Designing an antibody Fv against peroxiredoxin

The target is peroxiredoxin: MPNKLSMVVFSGTVDKLYPAAIMASGAVAMGMDVEIFLTFYGLDSFRQGQPQTNQKMDVNYAELAPMLAQLMKEKNVPSWYDMLLQAKSMGNVKVHACAMTLDLMGMKKEHLDPIVDDVVGVGEFVSNAKEGEITLFL

The starting Fv, with heavy (HC) and light (LC) chains each numbered sequentially: VH: QVQLVQSGAEVKKPGASVKVSCKAFGYKKNPLFMHWVRQAPGQGLEWVGWINPGREKENYAQKFQGRVTMTRDTSISTAYMELSRLRSDDTAVYYCARPGDDFWGLFQFVYWGQGTMVTVSS VL: DIQMTQSPSSVSASVGDRVTIACRASQSFVLYNNWYQQRPGKAPQLLIYAKSQLPSGVPSRFSGSGSGTDFTLTINSLQPEDFATYYCQQVGSKTSTFGGGTKLEIK

Predicted starting complex, target first:
């Protein structure tokens, strides 16, 4: 059984992207492979330019977003994107774009941030995730 | 609690090799993503490199390329650093160090081994 | 590899003083900066991570700041246990470099 963490990233808000990056880093530290499947709003958050500028917050926490942004700036918290890039450079972390979502949004892989490795279908992702130890939906 | 325990002091001649071990405790399955840092007597800290426990993926400081090899044995929760073609200026305390459990990044050395003195003399 | 310049190399101070230690990276692509304290005969201990974050158990008199290539560690109201050597650590995407160290001695 492959020692693997699989994550479906559905939400494109930073309150979900930070835990995704943290879990990827933790999995790398445990010697696990990481596969990330970007779908819907998660995929949209990886369009070129978005990882660097995205400040979207879950609507249930929207009124707290300015305070959280200020605290993260004051505490010099690394960006979720930088954390994910580091995890990817130091471990086997693959970022997959959902083919169906790209078709739905009229997009191609070249419209996405370079951190995205390839385009896969849901069936391929689920088959690969079934072989792993941990699957999370964010 | 989390603990890193290193092998004992070594005395080597120039040209030999040394292999230092670092055994991790604290969890049923210990994280073995491991960094190595050395400190020559009276000198500062010098980062040597890291190893990913699940992959043949590692990175060494440029100074050590070609002379250092990092390995691990997950079945006994142990990481290793081997330094070859030893020179007198390799005399140092060698530490293993690993990231903290919050995983804000992989370079926050929260846990350190006690250090292993390696002395290179003729 | 990234070069680090840490200053001063040593400082003498009294209990209760404020001490500031500086660290400069040779290149601007530093992901984050950490600080370590090393007491004589002991392994280093993480003091500050991600420029300004204090690990659990580190006293609030320690603070870090900085941006770009310039970082500082400040110790407010020095205590006897603070006499040690301090190292900055610059972190890139997959490499790291330590500064040369600053020895803090009791006056």
């Amino acid at each position: 059984m492959p020692n693997k963490l699989s994550m479906v990233v559905f939400s494109g808000t930073v309150d979900k992207l930070y835990p995704a990056a943290i879990m990827a880093s933790g999995a790398v530290a445990m010697g696990m492979d990481v596969e990330i499947f970007l779908t819907f709003y998660g995929l949209d958050s990886f369009r070129q330019g978005q990882p660097q500028t995205n400040q979207k917050m879950d609507v249930n926490y929207a009124e707290l977003a300015p305070m959280l942004a200020q605290l993260m700036k004051e505490k010099n918290v690394p960006s979720w994107y930088d954390m994910l890039l580091q995890a990817k450079s130091m471990g086997n972390v693959k970022v997959h774009a959902c083919a169906m979502t790209l078709d739905l949004m009229g997009m191609k892989k070249e419209h996405l941030d370079p951190i995205v490795d390839d385009v896969v279908g849901v069936g391929e992702f689920v088959s690969n995730a079934k072989e792993g130890e941990i699957t999370l939906f964010l | 609690q989390v603990q890193l325990v290193q092998s004992g002091a070594e005395v080597k001649k120039p040209g030999a090799s040394v292999k230092v071990s670092c055994k991790a405790f604290g969890y049923k399955k210990n994280p073995l993503f491991m960094h190595w840092v050395r400190q020559a007597p009276g000198q500062g800290l010098e980062w040597v490199g890291w190893i990913n426990p699940g992959r043949e993926k590692e990175n060494y400081a440029q100074k050590f390329q070609g002379r250092v090899t990092m390995t691990r044995d997950t079945s006994i929760s142990t990481a290793y650093m081997e330094l070859s073609r030893l020179r007198s200026d390799d005399t140092a305390v060698y530490y293993c160090a690993r990231p903290g459990d919050d995983f804000w990044g992989l370079f926050q050395f929260v846990y350190w081994g006690q250090g292993t003195m390696v002395t290179v003399s003729s | 590899d990234i070069q680090m310049t840490q200053s001063p190399s040593s400082v003498s101070a009294s209990v209760g003083d404020r001490v500031t230690i500086a660290c400069r990276a040779s290149q601007s692509f530093v992901l984050y900066n950490n600080w370590y304290q090393q007491r004589p005969g002991k392994a280093p201990q993480l003091l500050i991570y991600a420029k300004s974050q204090l690990p659990s158990g580190v006293p609030s008199r320690f603070s870090g700041s900085g941006s770009g290539t310039d970082f500082t560690l400040t110790i407010n109201s020095l205590q006897p246990e603070d006499f040690a050597t301090y190292y900055c650590q610059q972190v890139g995407s997959k490499t790291s470099t330590f500064g040369g160290g600053t020895k803090l001695e009791i006056k």

Every structure and binding effect here is computed, not measured.

Round 1 makes HC G54A + HC L106Y, which is expected to enhance affinity. HC A54 rests against target G31, which glycine only grazes. HC Y106 keeps leucine's contacts with target V28, A29 and M90, extends to Q86 and A87, and hydrogen-bonds to the S25 backbone. This fuller fit probably outweighs contacts lost by HC F33 and HC K57, though either replacement could contribute. The pair becomes the current lead.

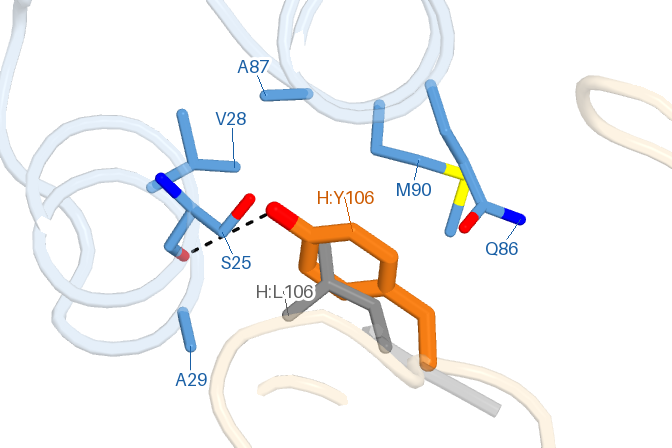
HC L106Y beside target S25, V28, A29, Q86 and M90, with the old side chain gray, the new one orange and target residues blue. In every panel, a dashed line is a polar contact in that particular model; the text counts only contacts that most of the models share.

Round 2 tries HC W104Y + LC L31S, a predicted loss. HC W104 lies against target P78 and M83, and LC L31 against target D82 and Q86. Neither smaller side chain holds a lasting contact, suggesting that reach and nonpolar surface matter at one or both sites.

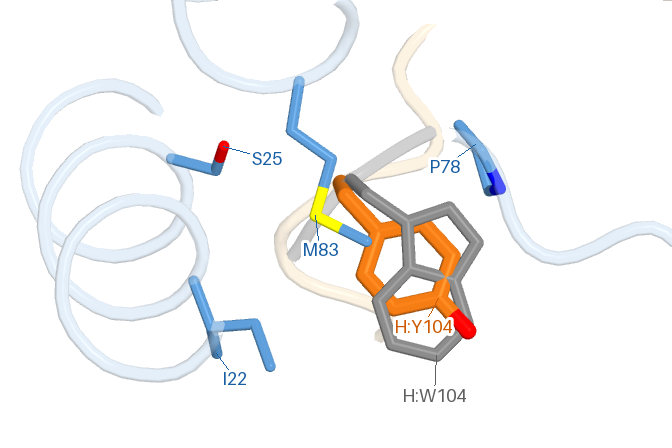
HC W104Y with target I22, S25, P78 and M83.

In round 3, LC Y32L + LC K51A is expected to reduce affinity. LC Y32 contacts and hydrogen-bonds to target Q86, whereas leucine has no hydroxyl and only brushes target P78. Alanine at LC 51 also gives up most of lysine's contact with target N76.

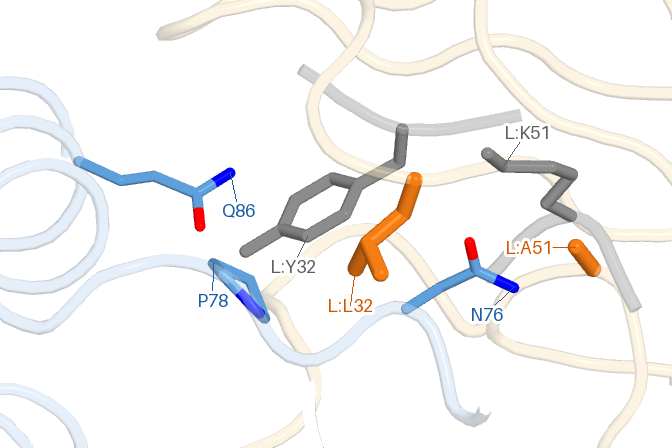
LC Y32L + LC K51A with target N76, P78 and Q86.

Round 4, HC F103H + LC S93A, gives a predicted loss. The more polar histidine drops phenylalanine's contact with target G26, while LC 93 stays marginal with either side chain. HC 103 therefore seems the likelier cause, and a new hydrogen bond from HC Y106 to target S25 does not compensate.

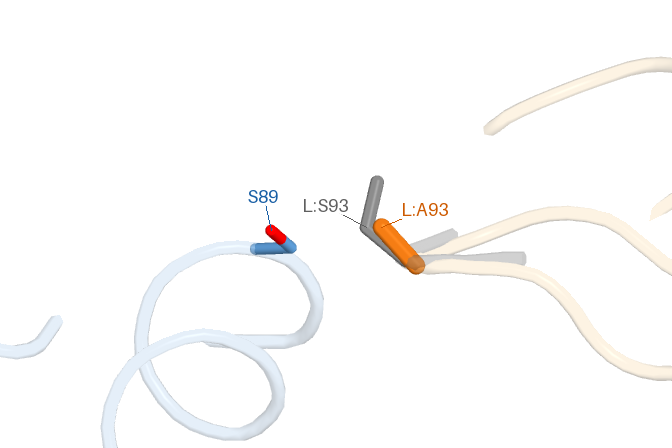
LC S93A beside target S89.

Round 5 pairs HC F103V + LC Q53Y, and predicted affinity falls. Valine is nonpolar but short, and it too loses target G26. Tyrosine at LC 53 lies against target K75 as glutamine does, so the contacts reveal no cost there.

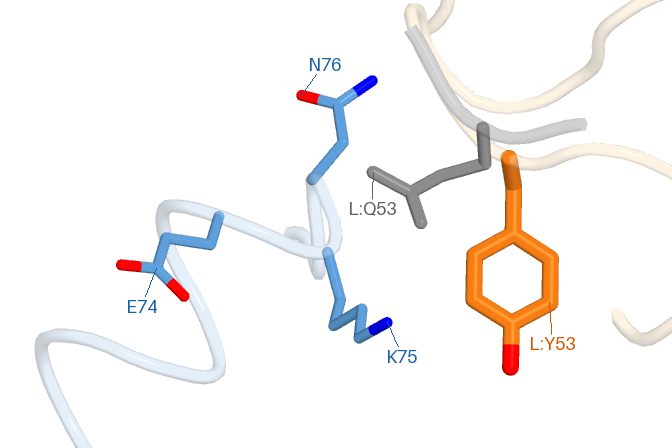
LC Q53Y with target E74, K75 and N76.

Round 6 introduces HC N52W + LC Y32T, a large predicted loss. In the current lead, HC N52 hydrogen-bonds to the backbone of target M90, and LC Y32 to target Q86. The variant cannot be placed reliably on the target, so crowding by tryptophan and insufficient reach from threonine remain guesses.

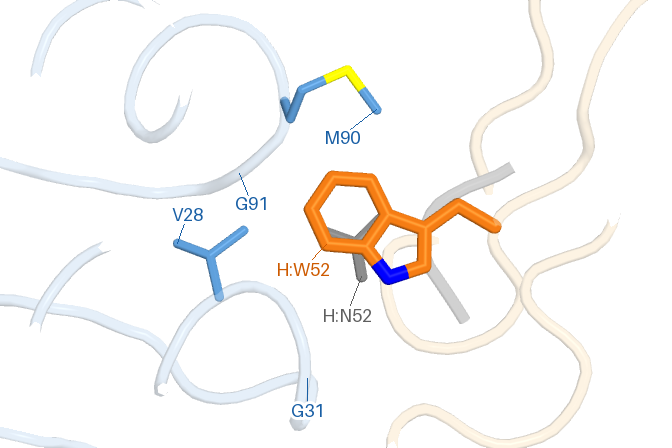
HC N52W with target V28, G31, M90 and G91.

In round 7, HC W104L + HC Y106T is expected to reduce affinity sharply. The original rings cover target P78 and M83 and the helical surface around A29 and M90. The modelled complex is too uncertain to show new contacts, but shrinking both side chains plausibly removes much of the interface core.

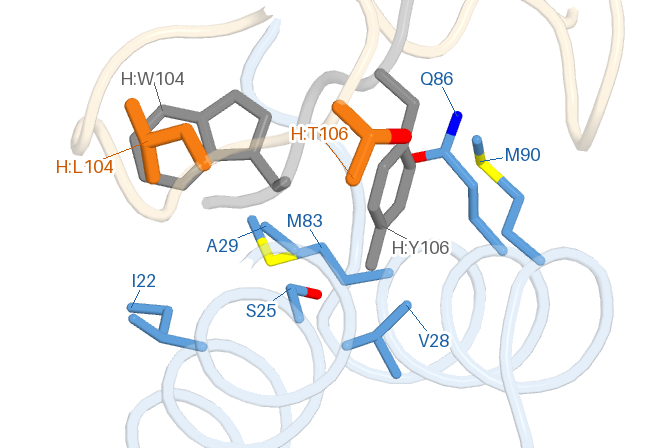
HC W104L + HC Y106T with target I22, S25, A29, M83 and M90.

Round 8 tests HC Y106N + LC S93W and yields a predicted loss. Asparagine retains only target M90. The tryptophan spreads over target D82, L85 and Q86 and makes a backbone hydrogen bond to S89, and other binder residues gain contacts too. Apparently these additions cannot make up for the tyrosine.

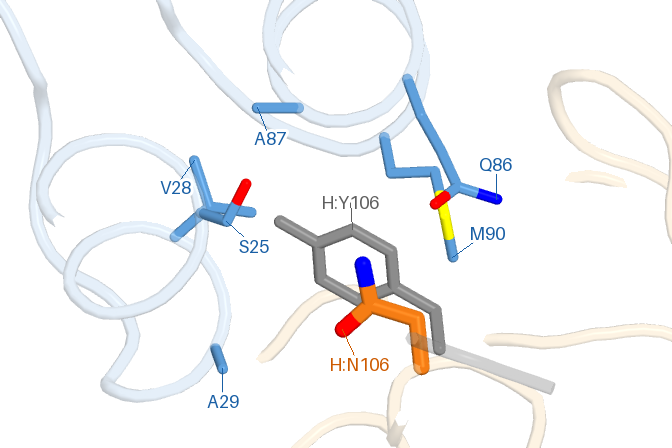
HC Y106N with target S25, V28, A29, Q86 and M90.

For round 9, HC R55S + LC Y32G, the predicted loss is large. Serine gives up the salt bridge from HC R55 to target D33, glycine gives up the hydrogen bond and packing with target Q86, and LC Q53 slips off target K75. Glycine may also loosen its loop. The individual costs cannot be separated.

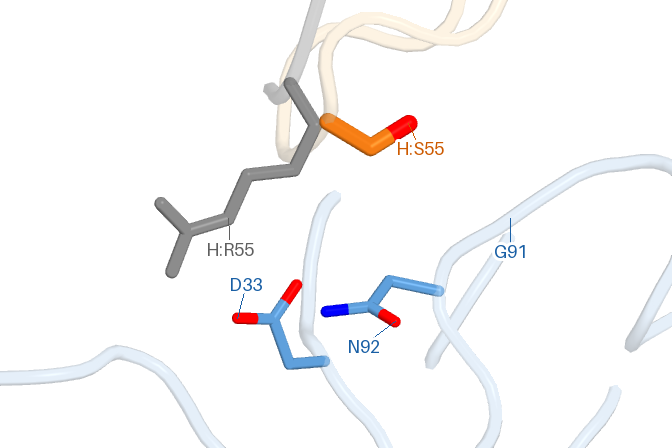
HC R55S with target D33, G91 and N92.

Round 10 makes HC R55N + LC S93N, a predicted gain. The salt bridge to target D33 disappears again, so it seems dispensable, and HC N55 settles against target G31. LC N93 forms a backbone hydrogen bond to target S89, which serine hardly reaches. Nearby, HC N52 switches its hydrogen bond from the backbone of target M90 to that of V28, HC F33 regains target A29, and HC Y106 loses target V28. Both replacements join the current lead.

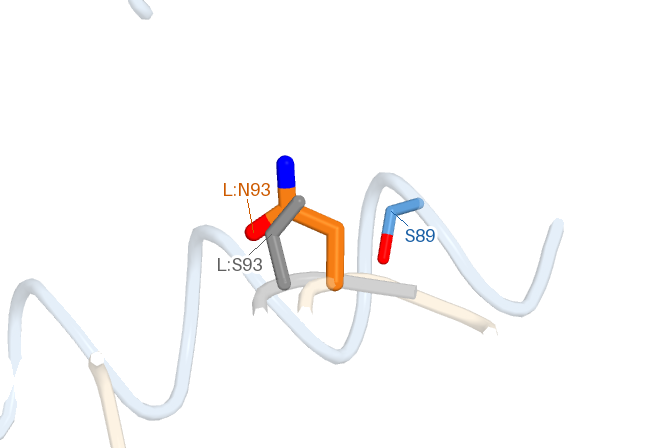
LC S93N beside target S89.

In round 11, HC Y106L + LC K94N is expected to reduce affinity. Leucine keeps much of the nonpolar packing but loses target A87 and cannot hydrogen-bond to S25. LC N94 sits closer against target S89 and M90, while LC A50 and LC S52 lose their hydrogen bonds to target N76. The missing polar contacts may outweigh what is gained.

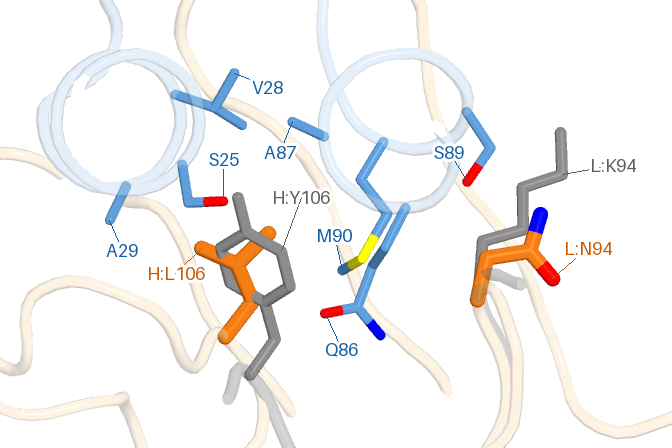
HC Y106L + LC K94N with target S25, A29, Q86, S89 and M90.

Round 12, HC Y106F + LC Q53Y, brings a large predicted loss. Phenylalanine preserves the packing but lacks the hydroxyl that bonds to the target S25 backbone. LC Y53 keeps target K75 but loses glutamine's hydrogen bond to the E74 backbone, and LC S52 loses its bond to target N76. Packing alone seems insufficient, although the HC 106 hydroxyl is not tested in isolation.

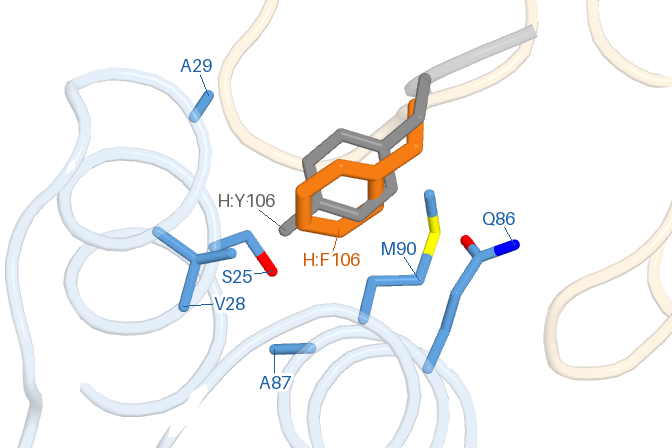
HC Y106F with target S25, V28, A29, Q86 and M90.

Round 13 tries HC L32G + HC F103P, which is expected to enhance affinity. Glycine gives up most of leucine's contact with target A29, and proline keeps target I22 but not G26, while HC Y106 recovers target V28. These contacts do not readily explain the gain, which may come from altered loop shape or stiffness. Both replacements are carried forward.

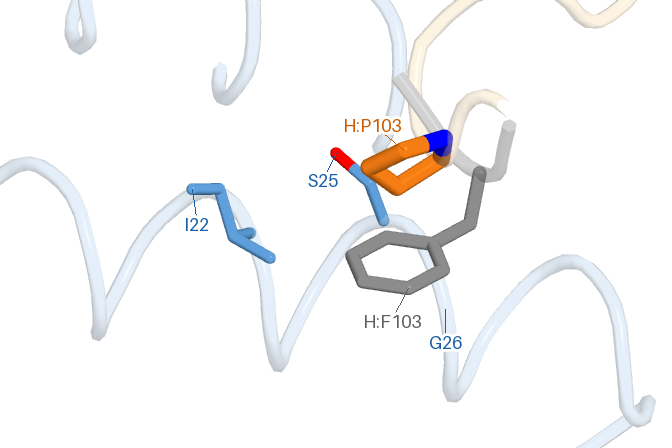
HC F103P with target I22, S25 and G26.

With HC P31I + LC V30Q in round 14, predicted affinity is essentially unchanged. Isoleucine adds a nonpolar contact with target M30, to no evident net benefit, and LC 30 has no lasting contact as either residue. The current lead stays.

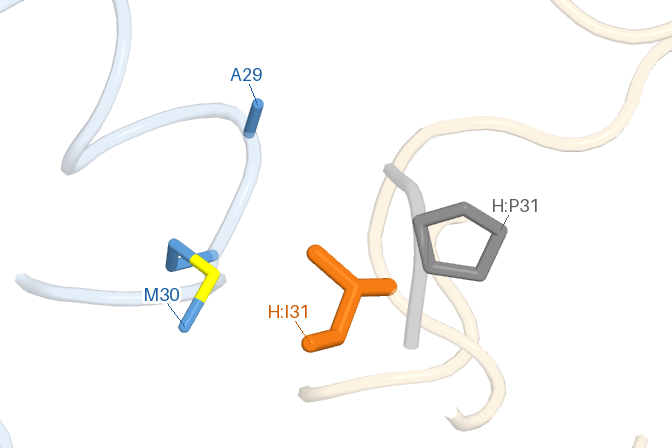
HC P31I with target A29 and M30.

Round 15 combines LC Y32L + LC Q53Y for a predicted loss. In the current lead LC Y32 rests on target P78, which leucine only skims. LC Y53 again keeps target K75 without the hydrogen bond to the E74 backbone. Either change could weaken the hold on this stretch.

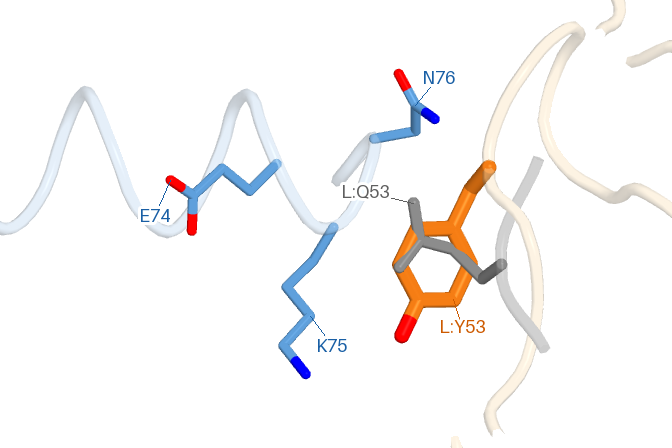
LC Q53Y with target E74, K75 and N76.

In round 16, LC Q53Y + LC S96F is expected to reduce affinity greatly. The Fv shifts on the target. LC Y53 leaves target E74 and K75 for V77, P78 and a hydrogen bond to the S79 backbone, and LC F96 reaches target M90, which serine does not. Despite other new contacts, HC N52, K57 and W104 lose target V28, G91 and I22, respectively. The added bulk may displace a better-fitting arrangement.

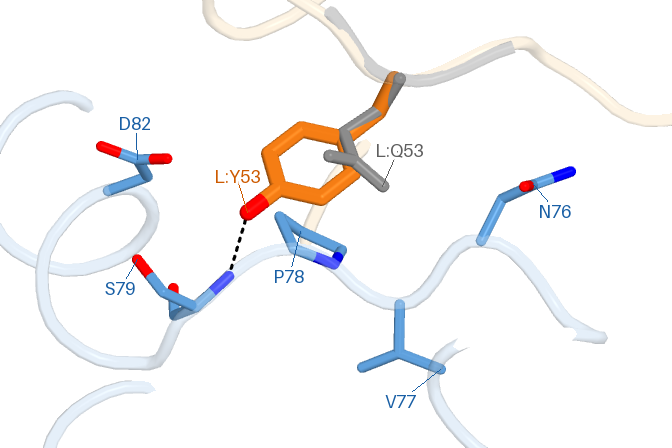
LC Q53Y, with the old binder laid onto the new pose, beside target N76, V77, P78, S79 and D82.

The best design overall comes from round 13, with a large predicted gain over the start and a confidently modelled interface. It carries HC L32G + HC G54A + HC R55N + HC F103P + HC L106Y + LC S93N.

Its sequence: VH: QVQLVQSGAEVKKPGASVKVSCKAFGYKKNPGFMHWVRQAPGQGLEWVGWINPANEKENYAQKFQGRVTMTRDTSISTAYMELSRLRSDDTAVYYCARPGDDPWGYFQFVYWGQGTMVTVSS VL: DIQMTQSPSSVSASVGDRVTIACRASQSFVLYNNWYQQRPGKAPQLLIYAKSQLPSGVPSRFSGSGSGTDFTLTINSLQPEDFATYYCQQVGNKTSTFGGGTKLEIK

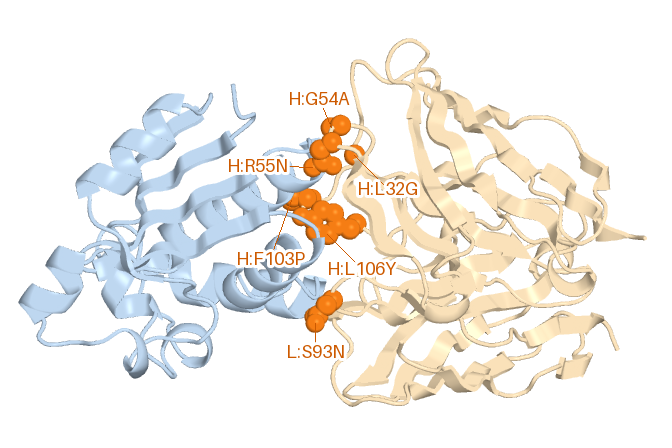
The whole final complex, with the target pale blue, the binder pale orange and side chains that differ from the start as orange spheres.

Because replacements come in pairs, preferences at single positions are inferences. The predictions favor an aromatic core against the target's helices. HC F33, W50 and F107 gather around target M90, and HC W104 covers target I22, P78 and M83. Tyrosine suits HC 106, where it can both pack across target V28, A29, Q86 and M90 and hydrogen-bond to the S25 backbone.

Around that core, the predictions favor modest polar residues that meet the target's loops and helix ends: HC N52 and N55 at the backbones of target V28 and G31, LC N93 at target S89, and LC K51, S52 and Q53 along target E74 to N76. They also favor keeping the reach of LC L31 and Y32, and pairing glycine at HC 32 with proline at HC 103.

The changes to avoid are those seen only in predicted losses, chiefly shrinking HC W104 or LC Y32, replacing HC Y106, and putting large aromatics at HC 52 or at LC 53, 93 or 96. Extra contacts bring no predicted benefit when they come at the cost of the aromatic core or the fit around it.